Client: The site on this Pseudonocardiaceae ester cyclase mixes greasy side chains with acidic and basic ones, spread over helices and loops. How does a nanobody cover the nonpolar parts while accommodating the charges beside them?

The target is: MTSVDISAEKERYTNHVAEFRRRVFVPGSLDDVREFVHDDVVDHFAPDDDPGGVAGFAKRFSSAKAALKAHEIEVVASSYDGDVLFQAILLKFEHTGEFMGMKATGKRFAIGGMDAFRFRDGKIAEHWGVYDVSKIPDLLVGTGESPGGWSTMWPKPE

The starting nanobody is: EVQLVESGGGLVQPGGSLRLSCAASGGIRSFSYIGWFRQAPGKEREFVAAIFWSDGTPAYADSVKGRFTISADNSKNTAYLQMNSLKPEDTAVYYCAKIDFYNNADWGQGTLVTVSS

Consultant: By matching the surface locally. All structures and binding effects here are computed, not measured. Numbering runs sequentially along each chain, without an antibody scheme.

At the start, binder Tyr33 in CDR1 and Phe52 in CDR2 lie against the target helix at Val133 and Ser134. In CDR3, Ile99 and Asn103 meet the target loop from Glu98 to Met100, while Phe101 and Tyr102 reach target Phe45. Binder Arg29 and Arg45 form salt bridges with target Asp48 and Glu98, respectively.

Client: What does A59T do in CDR2?

Consultant: Predicted affinity is essentially unchanged. Binder Ala59 rests against target Pro137; threonine keeps that contact and hydrogen-bonds to target Asp138. The new bond may only repay the cost of taking polar groups out of water. The starting design remains the running best.

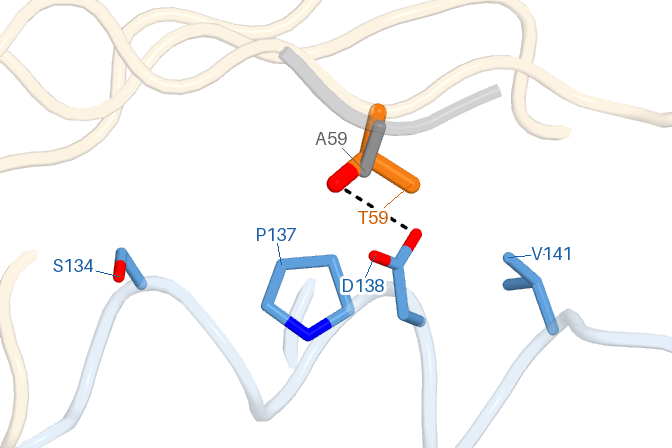
A59T near target Pro137 and Asp138, with the old side chain gray, the new one orange and target residues blue. Only one of the repeated predictions is pictured each time, with dashes for its possible hydrogen bonds; only those that persist from model to model count as bonds in the text.

Client: And F52P, in the same loop?

Consultant: The predicted effect is neutral, so it is not kept. Proline retains contact with target Ser134 but loses Val133. Binder Thr57 also leaves Ser134, while binder Ala50 gains target Pro137, so losses and gains may offset each other.

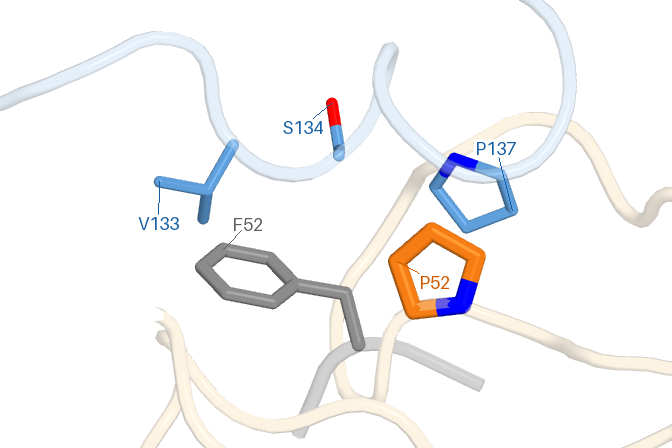
F52P with target Val133, Ser134 and Pro137.

Client: What about T57Y?

Consultant: Predicted affinity increases. Binder Thr57 touches only target Ser134, whereas tyrosine extends along the helix to Lys135 and Asp138, hydrogen-bonding to the latter. Binder Asp55 also gains a hydrogen bond to target Ser134. The larger side chain probably covers surface that threonine cannot reach. This variant becomes the running best.

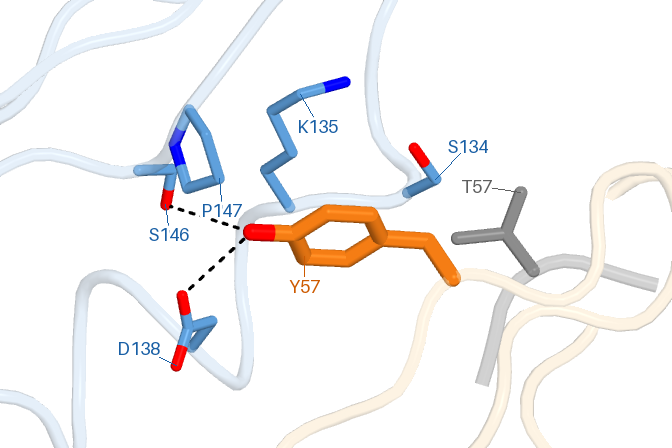
T57Y beside target Ser134, Lys135 and Asp138.

Client: How do R29N, P58Y, Y102S and N103M fare together?

Consultant: Predicted affinity falls sharply, and the variant is dropped. No reliable binding arrangement emerges, so the new contacts cannot be described. In the running best, binder Arg29 pairs with target Asp48, Tyr102 lies against target Phe45 and Arg60, and Asn103 hydrogen-bonds to the backbone of target Glu98 and Met100. Binder Pro58 only grazes the target. No single substitution can be blamed.

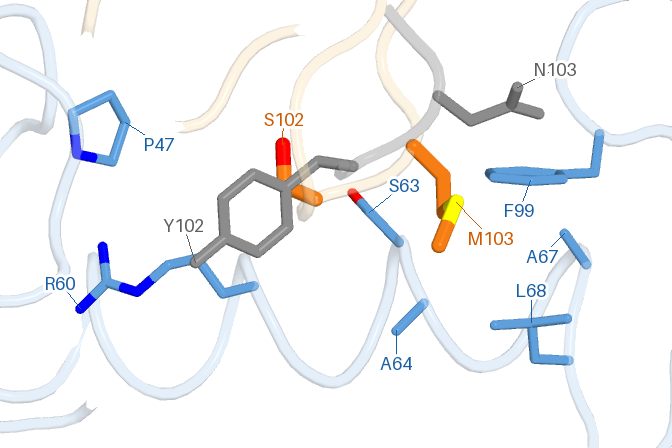
N103M and Y102S with target residues including Arg60, Ser63 and Phe99.

Client: Y57F removes just the hydroxyl. What happens?

Consultant: Predicted affinity holds steady. Phenylalanine loses the hydrogen bond to target Asp138 but still covers Ser134, Lys135 and Asp138. That suggests the ring supplies most of the benefit at this position. The running best keeps Tyr57.

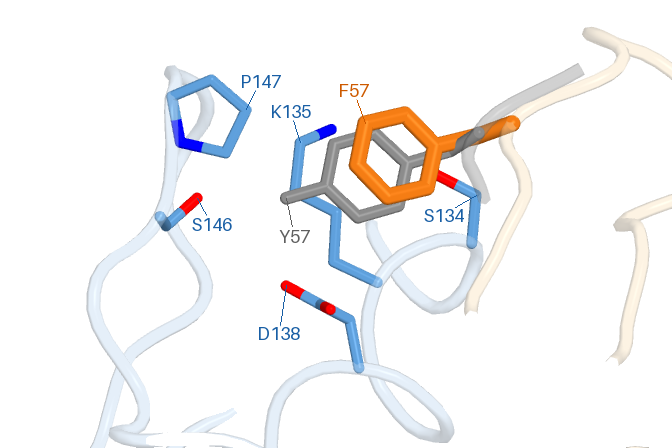
Y57F alongside target Ser134, Lys135 and Asp138.

Client: What comes of F31I, Y33S, Y57I and N104Y?

Consultant: The predicted effect is negative, and none is kept. Binder Ile31 still meets target Phe45, but Ser33 only brushes Met100, giving up tyrosine's contacts with Ser134 and Pro137 and its bond to the Val133 backbone. Binder Ile57 reaches only target Ser134. Binder Tyr104 adds contacts with target Pro47, Lys59, Arg60 and Ser63. Reduced coverage of the helix around Ser134 may outweigh that addition, though the substitutions cannot be separated.

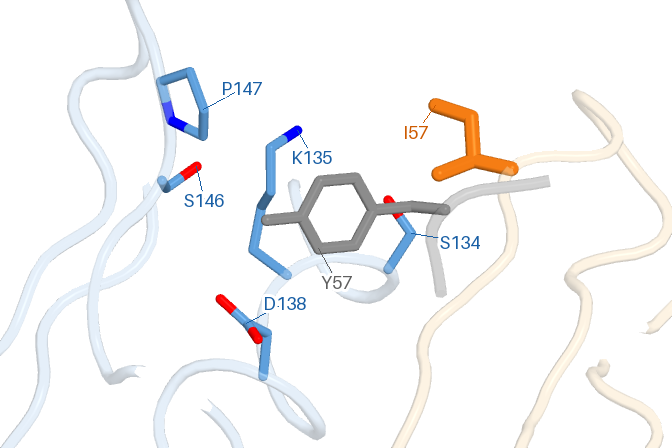
Y57I with target Ser134, Lys135 and Asp138.

Client: What does N103S do in CDR3?

Consultant: Predicted affinity decreases, so Asn103 stays. The binder's asparagine hydrogen-bonds to the backbone of target Glu98 and Met100 and lies against Phe99. Serine loses all of this and merely skims target Ser63. Although polar, it is probably too short to reach the loop.

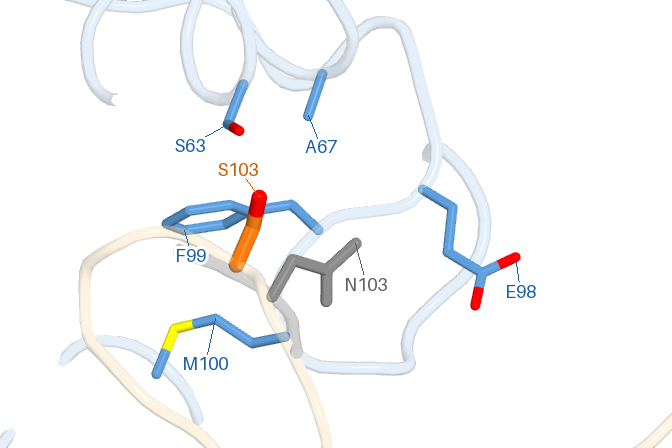
N103S with target Ser63, Glu98, Phe99 and Met100.

Client: And N103I?

Consultant: Predicted affinity falls, and the running best stands. Isoleucine touches target Ala67 and Phe99, but its side chain cannot hydrogen-bond. Those nonpolar contacts apparently do not replace asparagine's hold on the loop backbone.

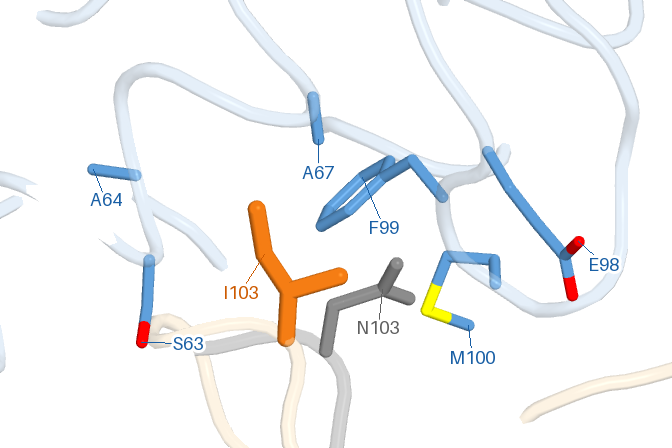
N103I among target Ala67, Glu98, Phe99 and Met100.

Client: What about Y33M in CDR1?

Consultant: There is no clear change in predicted affinity, and Tyr33 is retained. Methionine keeps target Met100 but loses Ser134, Pro137 and the bond to the Val133 backbone. Meanwhile, binder Phe31 gains target Ala46 and Pro47, which may compensate. Tyrosine's many contacts make it look more essential than it appears to be.

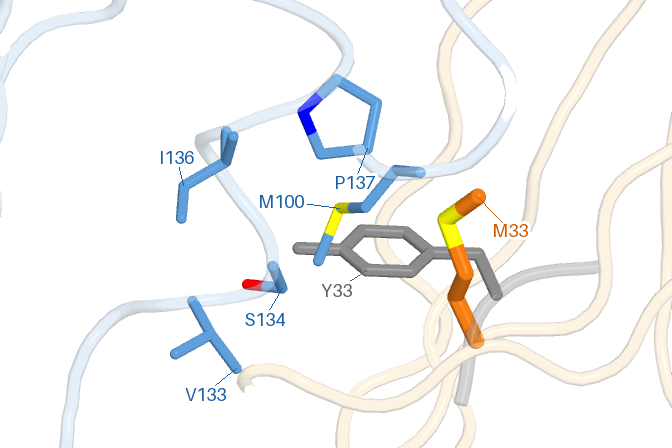
Y33M with target Met100, Val133, Ser134 and Pro137.

Client: How does the combination of Y33D, Y57F, A59M and N103R do?

Consultant: The predicted effect is strongly negative, so it is discarded. The binder sits differently, with neither Asp33 nor Phe57 holding a consistent contact. Binder Met59 meets target Lys135 and Asp138, while Arg103 trades asparagine's backbone bonds for glancing contacts with target Asp49 and Ser63. Placing charges where neutral residues met target Met100 and Phe99 is plausibly costly, but neither charge is tested alone.

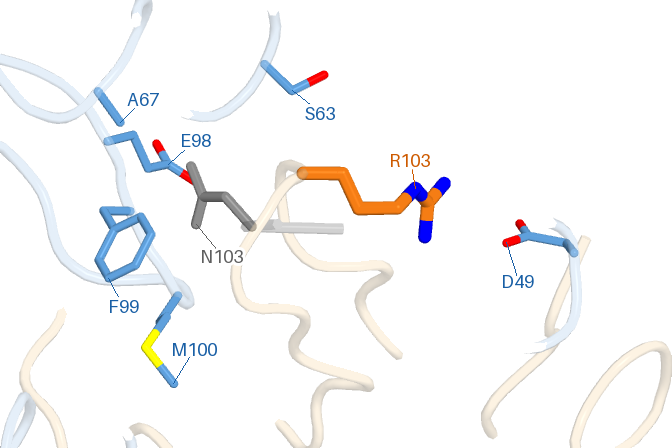
N103R with target Asp49, Ser63, Phe99 and Met100.

Client: And F52L?

Consultant: Predicted affinity decreases, and Phe52 stays. Leucine touches the same target residues, Val133 and Ser134, although binder Asp55 loses its hydrogen bond to Ser134. That loss may matter, but the contacts do not clearly explain why leucine costs something when proline, in the starting design, does not.

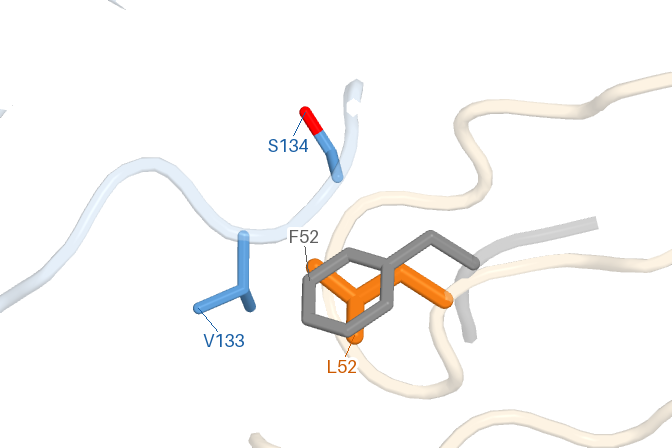
F52L next to target Val133 and Ser134.

Client: What does P58I do in CDR2?

Consultant: Predicted affinity rises. Binder Pro58 scarcely meets target Asp138, and isoleucine has no persistent contact, so the effect seems indirect. The binder repositions: its Tyr33 switches its hydrogen bond from the backbone of target Val133 to that of Met100, its Phe47 gains Pro137, and its Phe52 gains Met100. Some other contacts are lost. Replacing proline may free the loop to settle differently. The running best now carries T57Y and P58I.

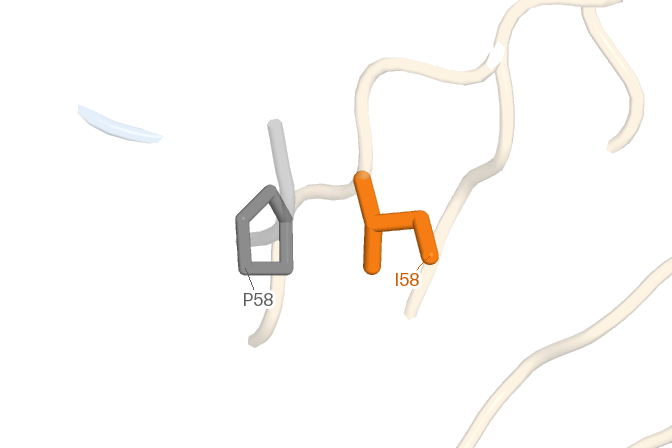
P58I, with no target residue close enough to be drawn.

Client: What happens with N103F?

Consultant: Predicted affinity falls steeply, and the running best keeps Asn103. The ring touches target Ser63, Ala64 and Phe99, and the bonds to the Glu98 and Met100 backbone disappear. In this setting, a ring lying toward the Ser63 helix seems a poor exchange for them.

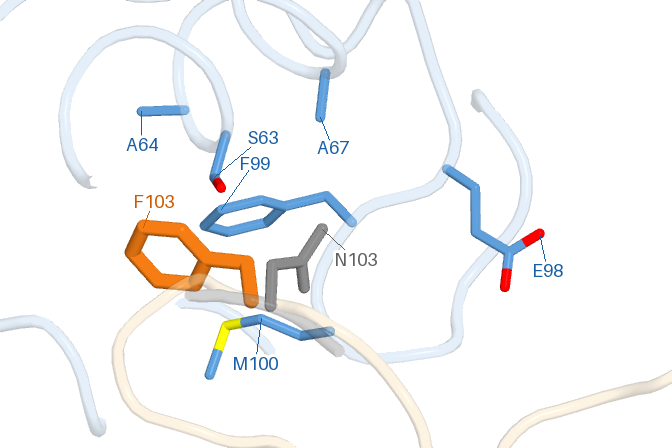
N103F with target Ser63, Ala64, Phe99 and Met100.

Client: And F31D in CDR1?

Consultant: The predicted effect is negative, so it is not adopted. Binder Phe31 rests on target Phe45, which aspartate hardly reaches. Binder Phe101 also moves from target Pro47 and Arg60 toward Phe99, Ile111 and Tyr131. Losing the contact between the rings may contribute, as may that rearrangement.

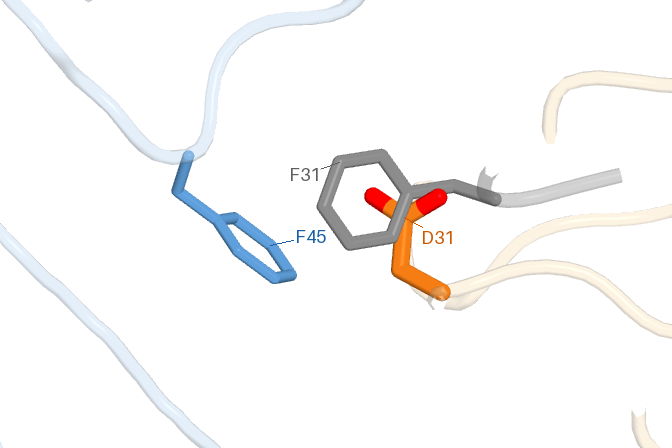
F31D beside target Phe45.

Client: What about R29L, Y57F, I99L and F101H?

Consultant: Predicted affinity decreases, leaving the running best as it is. Binder Leu29 loses arginine's salt bridge, here with target Asp49. Binder Phe57 loses the Asp138 hydrogen bond but still covers the target helix, and Leu99 keeps target Met100. Binder His101 retains target Phe45 and gains Val133, but loses Ala46, Pro47 and Arg60. Since Y57F alone is neutral in an earlier setting, suspicion falls on the others, without singling one out.

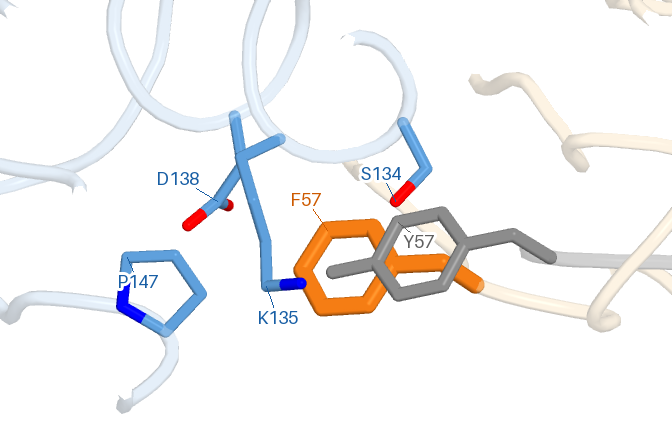
Y57F with target Ser134, Lys135, Asp138 and Pro147.

Client: How do F31D, I58P, N103F and A105M fare together?

Consultant: Predicted affinity increases, and this variant becomes the running best, although F31D and N103F are each unfavorable alone. Binder Phe103 now lies against target Phe99 and Met100 instead of toward Ser63 and Ala64. Binder Met105 also reaches target Met100, where alanine has no lasting contact. Binder Asp31 only grazes target Pro47. The restored Pro58 stays clear of the target, and binder Tyr33 again bonds to the target's Val133 backbone.

A nonpolar cluster around target Met100 may replace asparagine's hydrogen bonds, but the gain belongs to the whole combination.

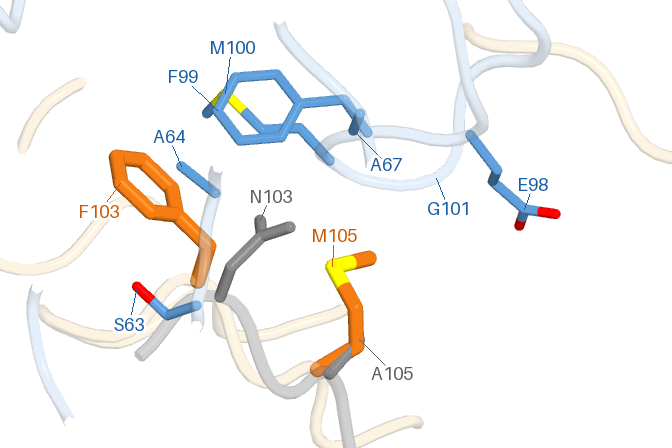
N103F and A105M with target Phe99, Met100 and Gly101.

Client: Which design is best overall?

Consultant: That one, carrying F31D, T57Y, N103F and A105M relative to the start. Its predicted affinity is far higher than the starting design's, and its interface is modelled with confidence.

Its sequence is: EVQLVESGGGLVQPGGSLRLSCAASGGIRSDSYIGWFRQAPGKEREFVAAIFWSDGYPAYADSVKGRFTISADNSKNTAYLQMNSLKPEDTAVYYCAKIDFYFNMDWGQGTLVTVSS

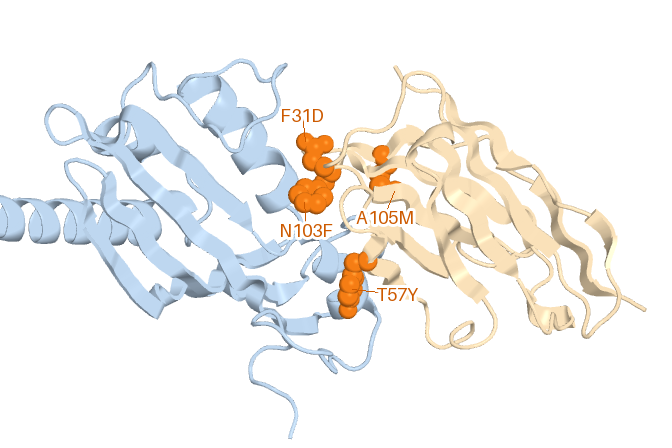
The final complex, with the target pale blue, the binder pale orange and side chains that differ from the start as orange spheres.

Client: So what does this target want from a binder?

Consultant: Along the target helix from Val133 to Asp138, the predictions favor an aromatic ring at binder position 57, with its hydroxyl optional. Tyr33 and Phe52 also cover that helix; methionine is tolerated at 33, while leucine at 52 is best avoided.

At target Phe99 and Met100, they favor either binder Asn103 bonding to the loop backbone or, in the final combination, Phe103 and Met105 joining Ile99 in a nonpolar cluster. Binder Phe101 and Tyr102 cover the region around target Phe45, Pro47 and Arg60, and binder Arg45 pairs with target Glu98, though none of those is tested alone.

The predictions disfavor serine, isoleucine or phenylalanine as lone substitutions at binder position 103, aspartate alone at 31, and the combinations that put serine or aspartate at 33. They favor judging each side chain together with its neighbors, since a substitution that lowers predicted affinity alone can belong to a combination that raises it.